# An antibody Fv against a wheat BTB domain-containing protein

A tyrosine at the end of a helix marks this site on a BTB domain-containing protein from wheat (Triticum). Around it lies a largely helical surface, hydrophobic in the middle and charged along one edge. All structures and binding effects described here are computed, and none has been measured.

The target, possibly one domain of the full protein: MKEDKMASVIQIKDMESKVFQALLSFIYTDSLPEMEMNTIEEGKAQETLWLQHLLAAADTYDLQRLKALCEERLCEHIDVSSMTTILTQAEQLNCCGMKGVCFEFSQNYH

The starting Fv, numbered sequentially along each chain: VH: EVQLVESGGNLVQPGGSLRLSCEVSGFTVKGQIMSWVRQAPGQGLEWLSIILPGDYTEYAESVKDRFTISRPDSKNTLYLQMNSLRAEDTGTYFCARLEIKKRKLSYVWGQGTTVTVSS VL: DIQMTQSPSSLSASVGDRVTITCQASQDIDNFLNWYQQKPGKAPKLLIYGASILQTGVSSKFSGSGSGTHFTLTISSLQPEDIATYYCQQLYELESSFGGGTKVEIK

In silico complex, binder last:
């Protein structure tokens, strides 16, 4: 129980540090860096979460190009496991393109 | 135009508590990256705390477990709750917003509020 | 935590002198280094951001240089209005930090 709580806190801190570093990289280079990953499955889920946090920051700071880059990359991450969280965020931030891709995915999947 | 105005600085006894406020204008506090920084009399600037868009917080070791940064959704105000105050907490306290623009990262500062911890 | 070592802690110079202040980071911070001027009773005022970019409205007598771990702030011709304490700040990580400050005085 206590070990699980501490592990969860460490993961959140690492994620927020990586989001902050991506913001710094974008401001300087106008590009979105690749996130380092441990495994393909773990890396895909972690990259999705990273992109969602970064999209939220981009929206808050009105960084329109970063927002568009995050949306484009998140659309590439839509699958059975990620669609619900991506759609929820697209509704919250009014990301019409992302909403459309989620809707098309759900129709094609049955 | 972005402005930050701190208030709530006062004289307080050791062991006491105080809550500082930072009212902002020109934007909403929600989701912003904001910090508190202090300066003891005649001393340098000391970073204390930060709050991020997801309300994730970090603290300097010197104030960890005694100070709490927060921004309730019902108000457009950043707070610093200070408990178990000590003489070394005496100083001027600034709130700051992290400004993020093309090729620019900087703090935008308030004018500060003064806290004195004395018997 | 990234430690910022600023030198000198104080200096005295004559009106018109070129003044150089240095800041050393304990690790590579790329160019995420800002310089501030602070006068007594006032909030810090941004002079330089991104190690070398002059803030809008700041006199061109101020310039910054460096990257990685070694940074400098230069005042090309010191004037009485430049009497202040100067600070560097790293914004490379969430937990920001400041140099110890350089108090600049006129002889």
């Amino acid at each position: 129980m206590k070990e699980d709580k501490m592990a969860s806190v460490i993961q959140i801190k690492d994620m927020e540090s990586k989001v902050f570093q991506a913001l710094l990289s974008f401001i300087y280079t106008d590009s979105l860096p690749e996130m380092e990953m441990n495994t393909i499955e773990e890396g895909k889920a972690q990259e999705t979460l990273w992109l969602q946090h970064l999209l939220a920051a981009a929206d808050t700071y009105d960084l329109q190009r970063l927002k568009a880059l995050c949306e484009e990359r998140l659309c590439e991450h839509i699958d059975v496991s990620s669609m619900t969280t991506i759609l929820t965020q697209a509704e919250q931030l009014n990301c019409c393109g992302m909403k459309g891709v989620c809707f098309e995915f759900s129709q094609n999947y049955h | 135009e972005v402005q930050l105005v701190e208030s709530g600085g006062n004289l307080v006894q050791p062991g006491g508590s105080l809550r500082l406020s930072c009212e902002v204008s020109g934007f909403t506090v929600k989701g912003q990256i904001m910090s508190w920084v202090r300066q003891a009399p005649g001393q340098g600037l000391e970073w204390l705390s930060i709050i991020l868009p997801g309300d994730y917080t970090e603290y300097a070791e010197s104030v960890k477990d005694r100070f709490t940064i927060s921004r309730p959704d019902s108000k457009n105000t950043l707070y610093l709750q200070m408990n178990s105050l000590r003489a070394e907490d005496t100083g001027t306290y600034f709130c700051a917003r992290l400004e993020i623009k093309k090729r620019k990262l900087s703090y935008v500062w308030g004018q500060g509020t003064t806290v004195t911890v004395s018997s | 935590d990234i430690q910022m070592t600023q030198s000198p802690s104080s200096l005295s110079a004559s009106v018109g002198d070129r003044v150089t202040i240095t800041c050393q980071a304990s690790q590579d911070i790329d160019n995420f280094l800002n310089w501030y001027q602070q006068k007594p009773g006032k909030a810090p005022k941004l002079l330089i951001y991104g190690a070398s970019i002059l803030q809008t409205g700041v006199s061109s007598k101020f310039s910054g240089s460096g990257s990685g771990t070694h940074f400098t702030l230069t005042i090309s011709s010191l004037q009485p209005e430049d009497i202040a304490t100067y600070y560097c700040q790293q914004l490379y990580e969430l937990e920001s930090s400041f140099g110890g400050g350089t108090k600049v005085e006129i002889k």

That tyrosine is the target's Y61, and it is met by heavy-chain I33, L98 and I100. The heavy-chain CDR-H3 loop also covers the target's F20, L23, L24, I27 and Y28, while CDR-H2 faces I12, K13 and E16. The light chain runs alongside, from K13 to Y28. Each step modifies the best design so far and is compared with it.

## Step 1: light-chain L to T at position 94

Light-chain L94, in CDR-L3, rests against the target's S17 and F20. With threonine there, predicted affinity decreases, and the mutation is dropped. The complex cannot be modelled reliably, so any new contacts are unknown. A shorter, more polar side chain probably covers F20 less well.

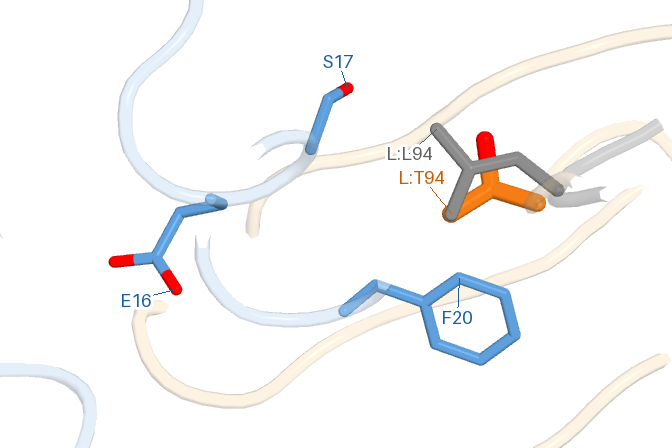
Light-chain L to T at position 94 beside E16, S17 and F20, with the old side chain gray, the new one orange and target residues blue. Throughout, dashed lines are the polar contacts of just the one model drawn; a bond that most other predictions lack is treated as absent in the text.

## Step 2: light-chain F to L at position 32

In CDR-L1, light-chain F32 lies against the target's L24. Leucine is predicted to be harmful, so phenylalanine stays. Again no trustworthy binding arrangement emerges, though a broad, flat ring may simply cover this patch better than a branched side chain.

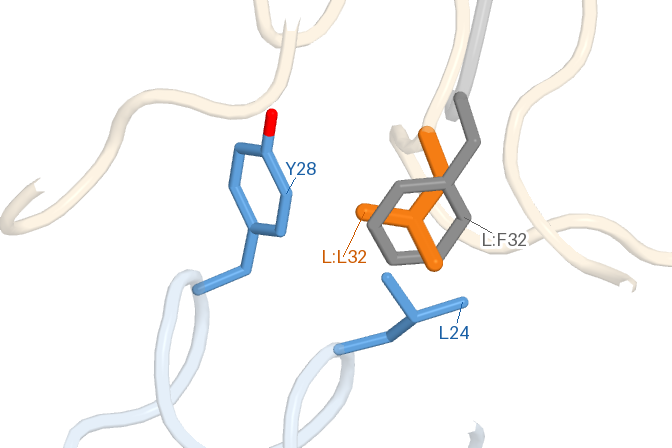
Light-chain F to L at position 32, with the target's L24 and Y28.

## Step 3: heavy-chain L to F at position 52

Heavy-chain L52, in CDR-H2, only grazes the target's E16. The phenylalanine variant outperforms in silico and becomes the best design so far. Its ring contacts E16, V19 and F20, apparently filling hydrophobic space that leucine leaves open.

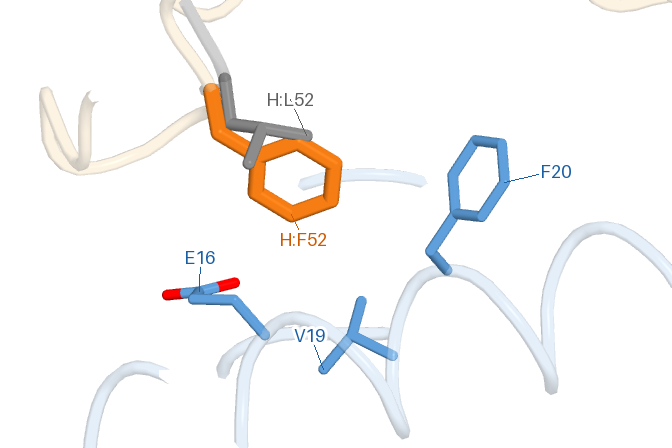
Heavy-chain L to F at position 52, with the target's E16, V19 and F20.

## Step 4: heavy-chain G to S at position 54

Heavy-chain G54, in the same loop, has no lasting contact with the target. Predicted affinity increases with serine, which is carried forward. S54 hydrogen-bonds to the target's E16, and the likely benefit is a polar partner for that acid at little cost in space.

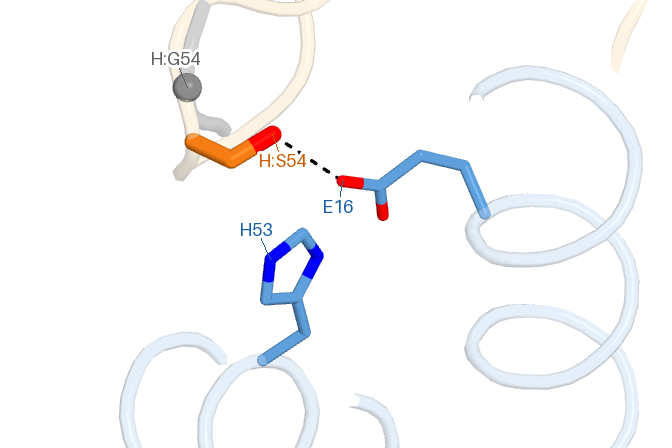
Heavy-chain G to S at position 54, with the target's E16 and H53.

## Step 5: light-chain L to N at position 94

Light-chain L94 now touches the target's E16 as well as S17 and F20. Asparagine is predicted to be very harmful and is discarded. The modelled complex is too uncertain to read contacts from. Asparagine is near leucine in size, so its polar amide is a plausible cause, being a poor match for the F20 ring.

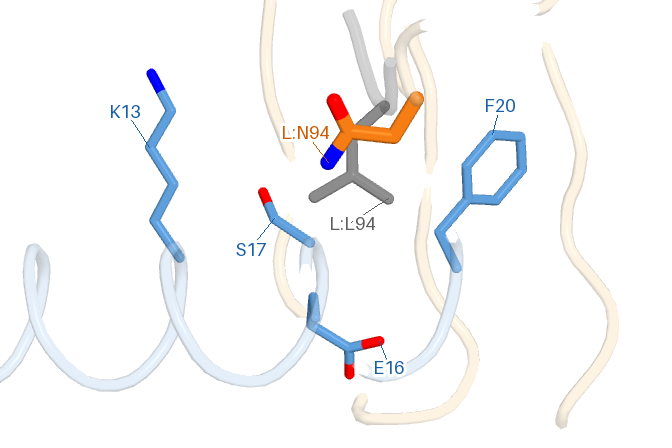
Light-chain L to N at position 94, with the target's K13, E16, S17 and F20.

## Step 6: heavy-chain Q to E at position 32

Heavy-chain Q32, in CDR-H1, brushes the target's T60 and Y61. Glutamate underperforms by a wide margin in silico, and glutamine remains. E32 gains a hydrogen bond to Y61, while heavy-chain R103 stops leaning on the target's Y28. That loss, or the cost of partly burying a charge, may outweigh the new bond.

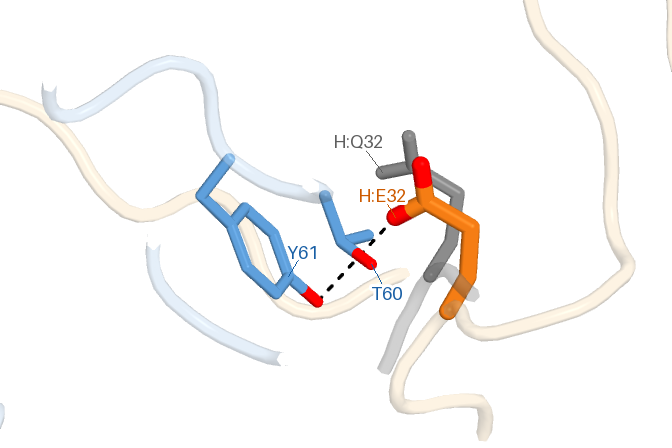
Heavy-chain Q to E at position 32, with the target's T60 and Y61.

## Step 7: light-chain L to V at position 94

Valine replaces light-chain L94, which spans the target's E16, S17 and F20. Predicted affinity decreases sharply, so leucine is retained. V94 still meets F20 but no longer reaches E16 or S17. Together with threonine and asparagine, this suggests that the position needs both leucine's length and its nonpolar character.

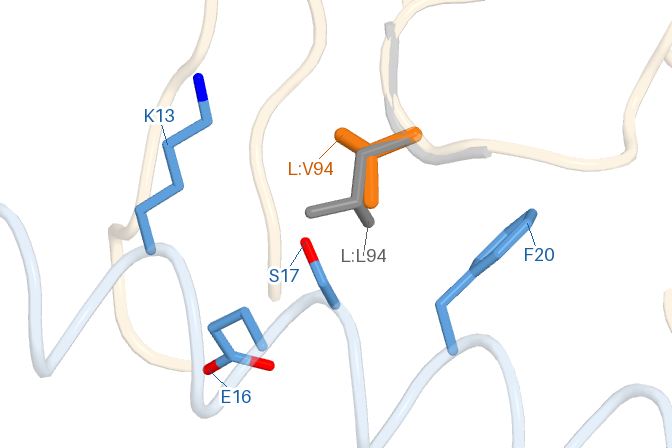
Light-chain L to V at position 94, with the target's K13, E16, S17 and F20.

## Step 8: heavy-chain P to Q at position 53 and D to G at position 55, light-chain E to F at position 93

In CDR-H2, heavy-chain P53 touches the target's A57, and D55 has no stable partner. Light-chain E93, in CDR-L3, skims the target's F20 and Q21. The combination is predicted to be helpful, and all three mutations are kept.

Q53 reaches both A56 and A57, G55 stays clear of the target, and F93 only skims F20. Neighbouring light-chain Y92 now settles against Q21. Wider coverage or the removal of acidic side chains could contribute, but no single mutation can be credited.

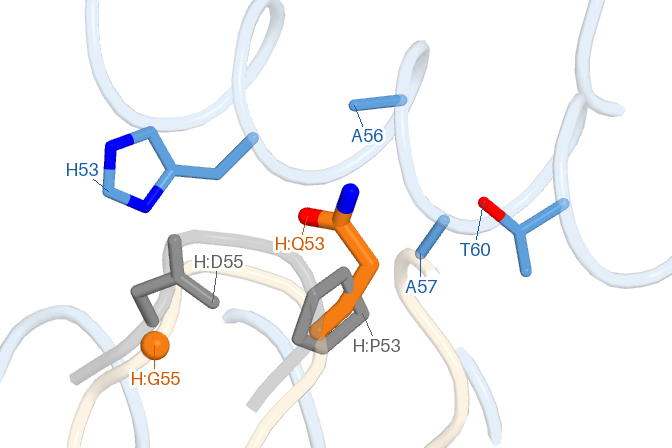
Heavy-chain P to Q at position 53 and D to G at position 55, with the target's H53, A56, A57 and T60.

## Step 9: heavy-chain L to V at position 105, light-chain D to K at position 30 and N to I at position 31

Heavy-chain L105, in CDR-H3, sits against the target's L24. In CDR-L1, light-chain D30 makes no consistent contact and N31 touches the target's Y28. The set is predicted to be harmless but brings no clear gain, and it is not adopted.

V105 contacts L24, I27 and Y28, with a backbone hydrogen bond to Y28. I31 keeps the Y28 contact, and K30 finds no partner. Elsewhere in the heavy chain, Q32 engages Y61 and I100 meets L23, but F52 loses E16 and V19, and R103 loses its backbone bond to Y28. Gains and losses may cancel.

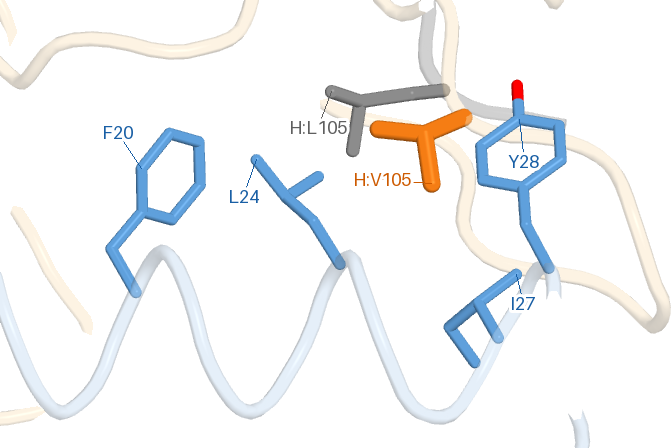
Heavy-chain L to V at position 105, with the target's F20, L24, I27 and Y28.

## Step 10: heavy-chain L to V at position 105

Here the replacement of heavy-chain L105, which contacts the target's L24, is made alone. It underperforms in silico and is set aside. V105 makes the same contacts as in step 9, and heavy-chain I100 gains L23 and I27, but light-chain N31 loses Y28. The added contacts do not explain the decline. The result does suggest that the light-chain mutations in step 9 offset a cost of valine.

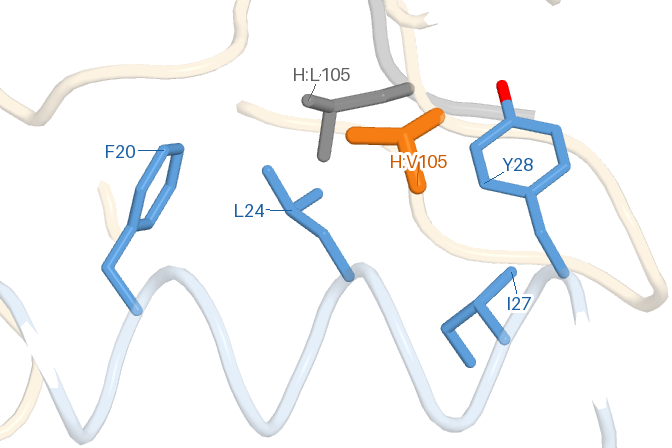
Heavy-chain L to V at position 105 as a single mutation, with the target's F20, L24, I27 and Y28.

## Step 11: heavy-chain I to M at position 33, light-chain G to L at position 50 and F to D at position 93

Heavy-chain I33, in CDR-H1, lies against the target's Y61 and hydrogen-bonds to it through the backbone. Light-chain G50, in CDR-L2, grazes Y28, and F93 grazes F20. Predicted affinity decreases for the trio, and none is kept.

M33 preserves the Y61 interactions, L50 has no lasting contact, and D93 remains at the fringe of F20. Heavy-chain R103 loses its backbone bond to Y28, and light-chain Y92 no longer rests against Q21. These indirect losses may matter, but the cause cannot be assigned to one mutation.

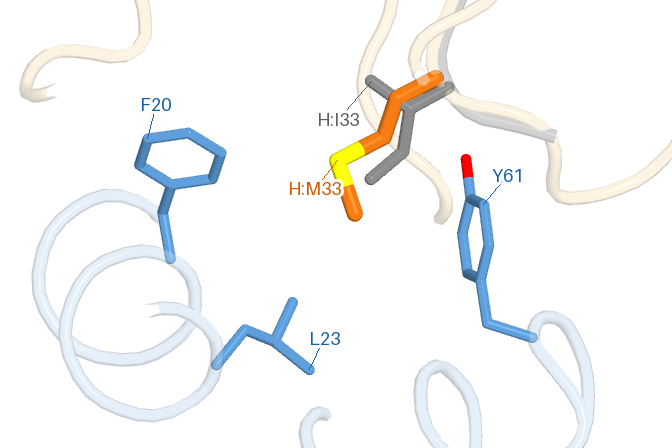
Heavy-chain I to M at position 33, with the target's F20, L23 and Y61.

## Step 12: light-chain F to N at position 93

Light-chain F93 has only marginal contact with the target's F20. Asparagine is predicted to be harmful, leaving the best design so far unchanged. N93 is equally peripheral, and although heavy-chain I100 gains I27, light-chain Y92 again loses its side-on support from the target's Q21. That contact is also absent with glutamate or aspartate at position 93, so phenylalanine may act by positioning its neighbour.

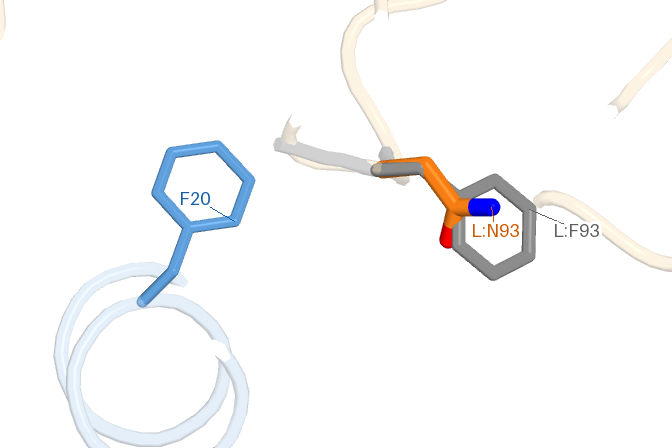
Light-chain F to N at position 93, with the target's F20.

## Step 13: heavy-chain L to F at position 105

Phenylalanine takes the place of heavy-chain L105 against the target's L24. The variant underperforms in silico and is not kept. F105 spreads across F20, L23, L24 and I27, while heavy-chain Q32 bonds to Y61 and I100 gains I27. Yet light-chain N31 loses Y28, just as with valine alone. Leucine's shape may best let both chains sit together around Y28.

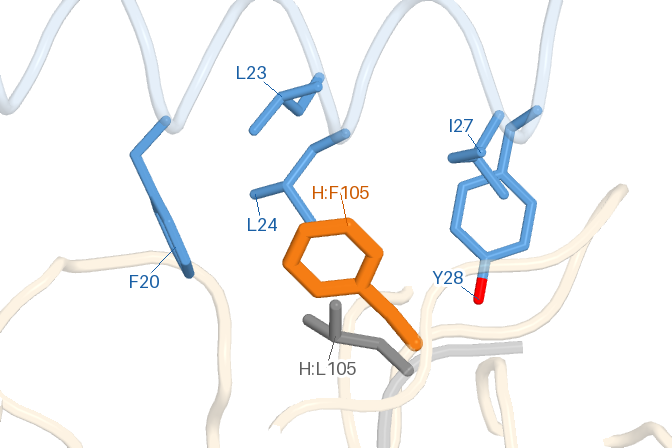
Heavy-chain L to F at position 105, with the target's F20, L23, L24, I27 and Y28.

## Step 14: heavy-chain K to Y at position 101

Heavy-chain K101, in CDR-H3, makes only glancing contact with the target's I27. With tyrosine, predicted affinity decreases steeply, and lysine stays. Y101 finds no stable partner. Heavy-chain I100 gains I27 and L63, but R103 loses its backbone bonds to I27 and Y28 along with its contact against Y28. The mutation probably reshapes the loop and dislodges this anchor.

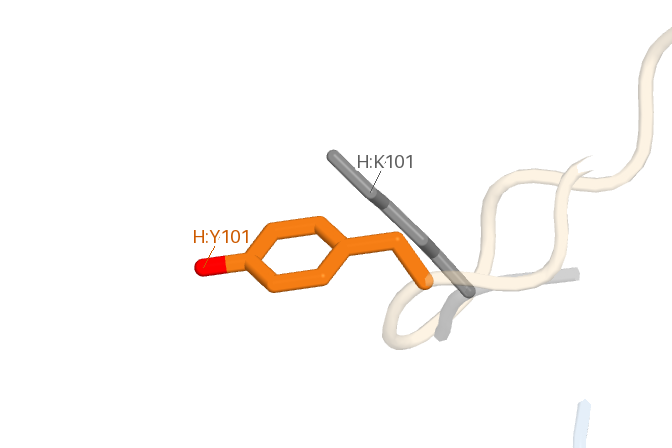
Heavy-chain K to Y at position 101, with no target residue near enough to be drawn.

## Step 15: light-chain E to R at position 95

Light-chain E95, in CDR-L3, forms a salt bridge with the target's K13. Arginine is predicted to be strongly harmful and is rejected. R95 does not engage the target. Heavy-chain I100 gains I27, but F52 loses V19, E58 loses K13, and light-chain Y92 no longer rests against Q21. Replacing an attraction to K13 with a repulsion likely unsettles this whole edge.

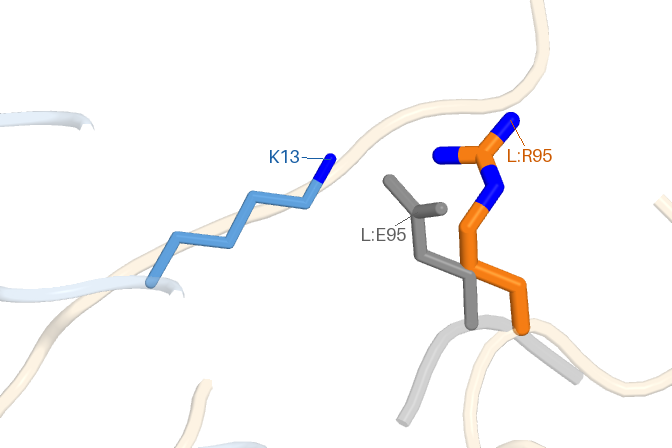
Light-chain E to R at position 95, with the target's K13.

## The final design

The best design overall comes from step 8: VH: EVQLVESGGNLVQPGGSLRLSCEVSGFTVKGQIMSWVRQAPGQGLEWLSIIFQSGYTEYAESVKDRFTISRPDSKNTLYLQMNSLRAEDTGTYFCARLEIKKRKLSYVWGQGTTVTVSS VL: DIQMTQSPSSLSASVGDRVTITCQASQDIDNFLNWYQQKPGKAPKLLIYGASILQTGVSSKFSGSGSGTHFTLTISSLQPEDIATYYCQQLYFLESSFGGGTKVEIK

It carries heavy-chain F52, Q53, S54 and G55 together with light-chain F93. It greatly outperforms the starting design in silico, and its interface is modelled with confidence.

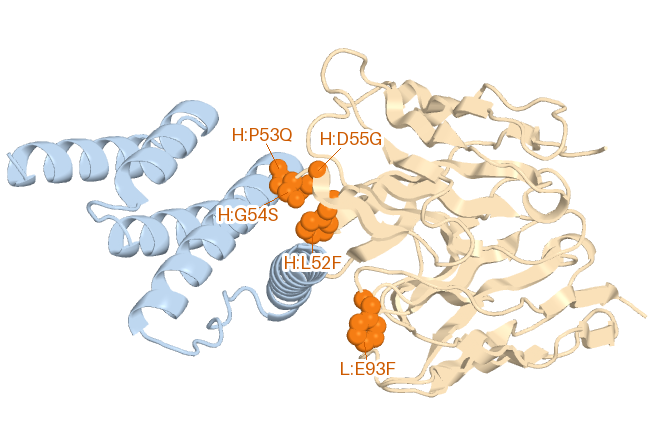
The whole final complex, with the target pale blue, the binder pale orange and side chains that differ from the start as orange spheres.

## What this target wants from a binder

The predictions favor well-fitted nonpolar side chains along the target's helix from E16 to Y28. That means phenylalanine at heavy-chain 52 for V19 and F20, leucine at light-chain 94 for S17 and F20, and light-chain F32 with heavy-chain L105 for L24. Light-chain F93 is preferred to asparagine, perhaps because it supports Y92 against Q21.

At the charged edge, they favor an acid at light-chain 95 for the target's K13 and a small hydrogen-bond donor at heavy-chain 54 for E16. Heavy-chain Y56 and E58 also contact this edge, and Q53 covers A56 and A57, though none is tested alone.

The target's Y61 is held by heavy-chain I33, L98 and I100, while I27 and Y28 are held by the backbone of heavy-chain R103. The models argue for preserving these anchors, and against glutamate at heavy-chain 32 or tyrosine at heavy-chain 101. They also disfavor a shorter or polar residue at light-chain 94, a positive charge facing K13, and extra contacts gained at the expense of existing ones around Y28.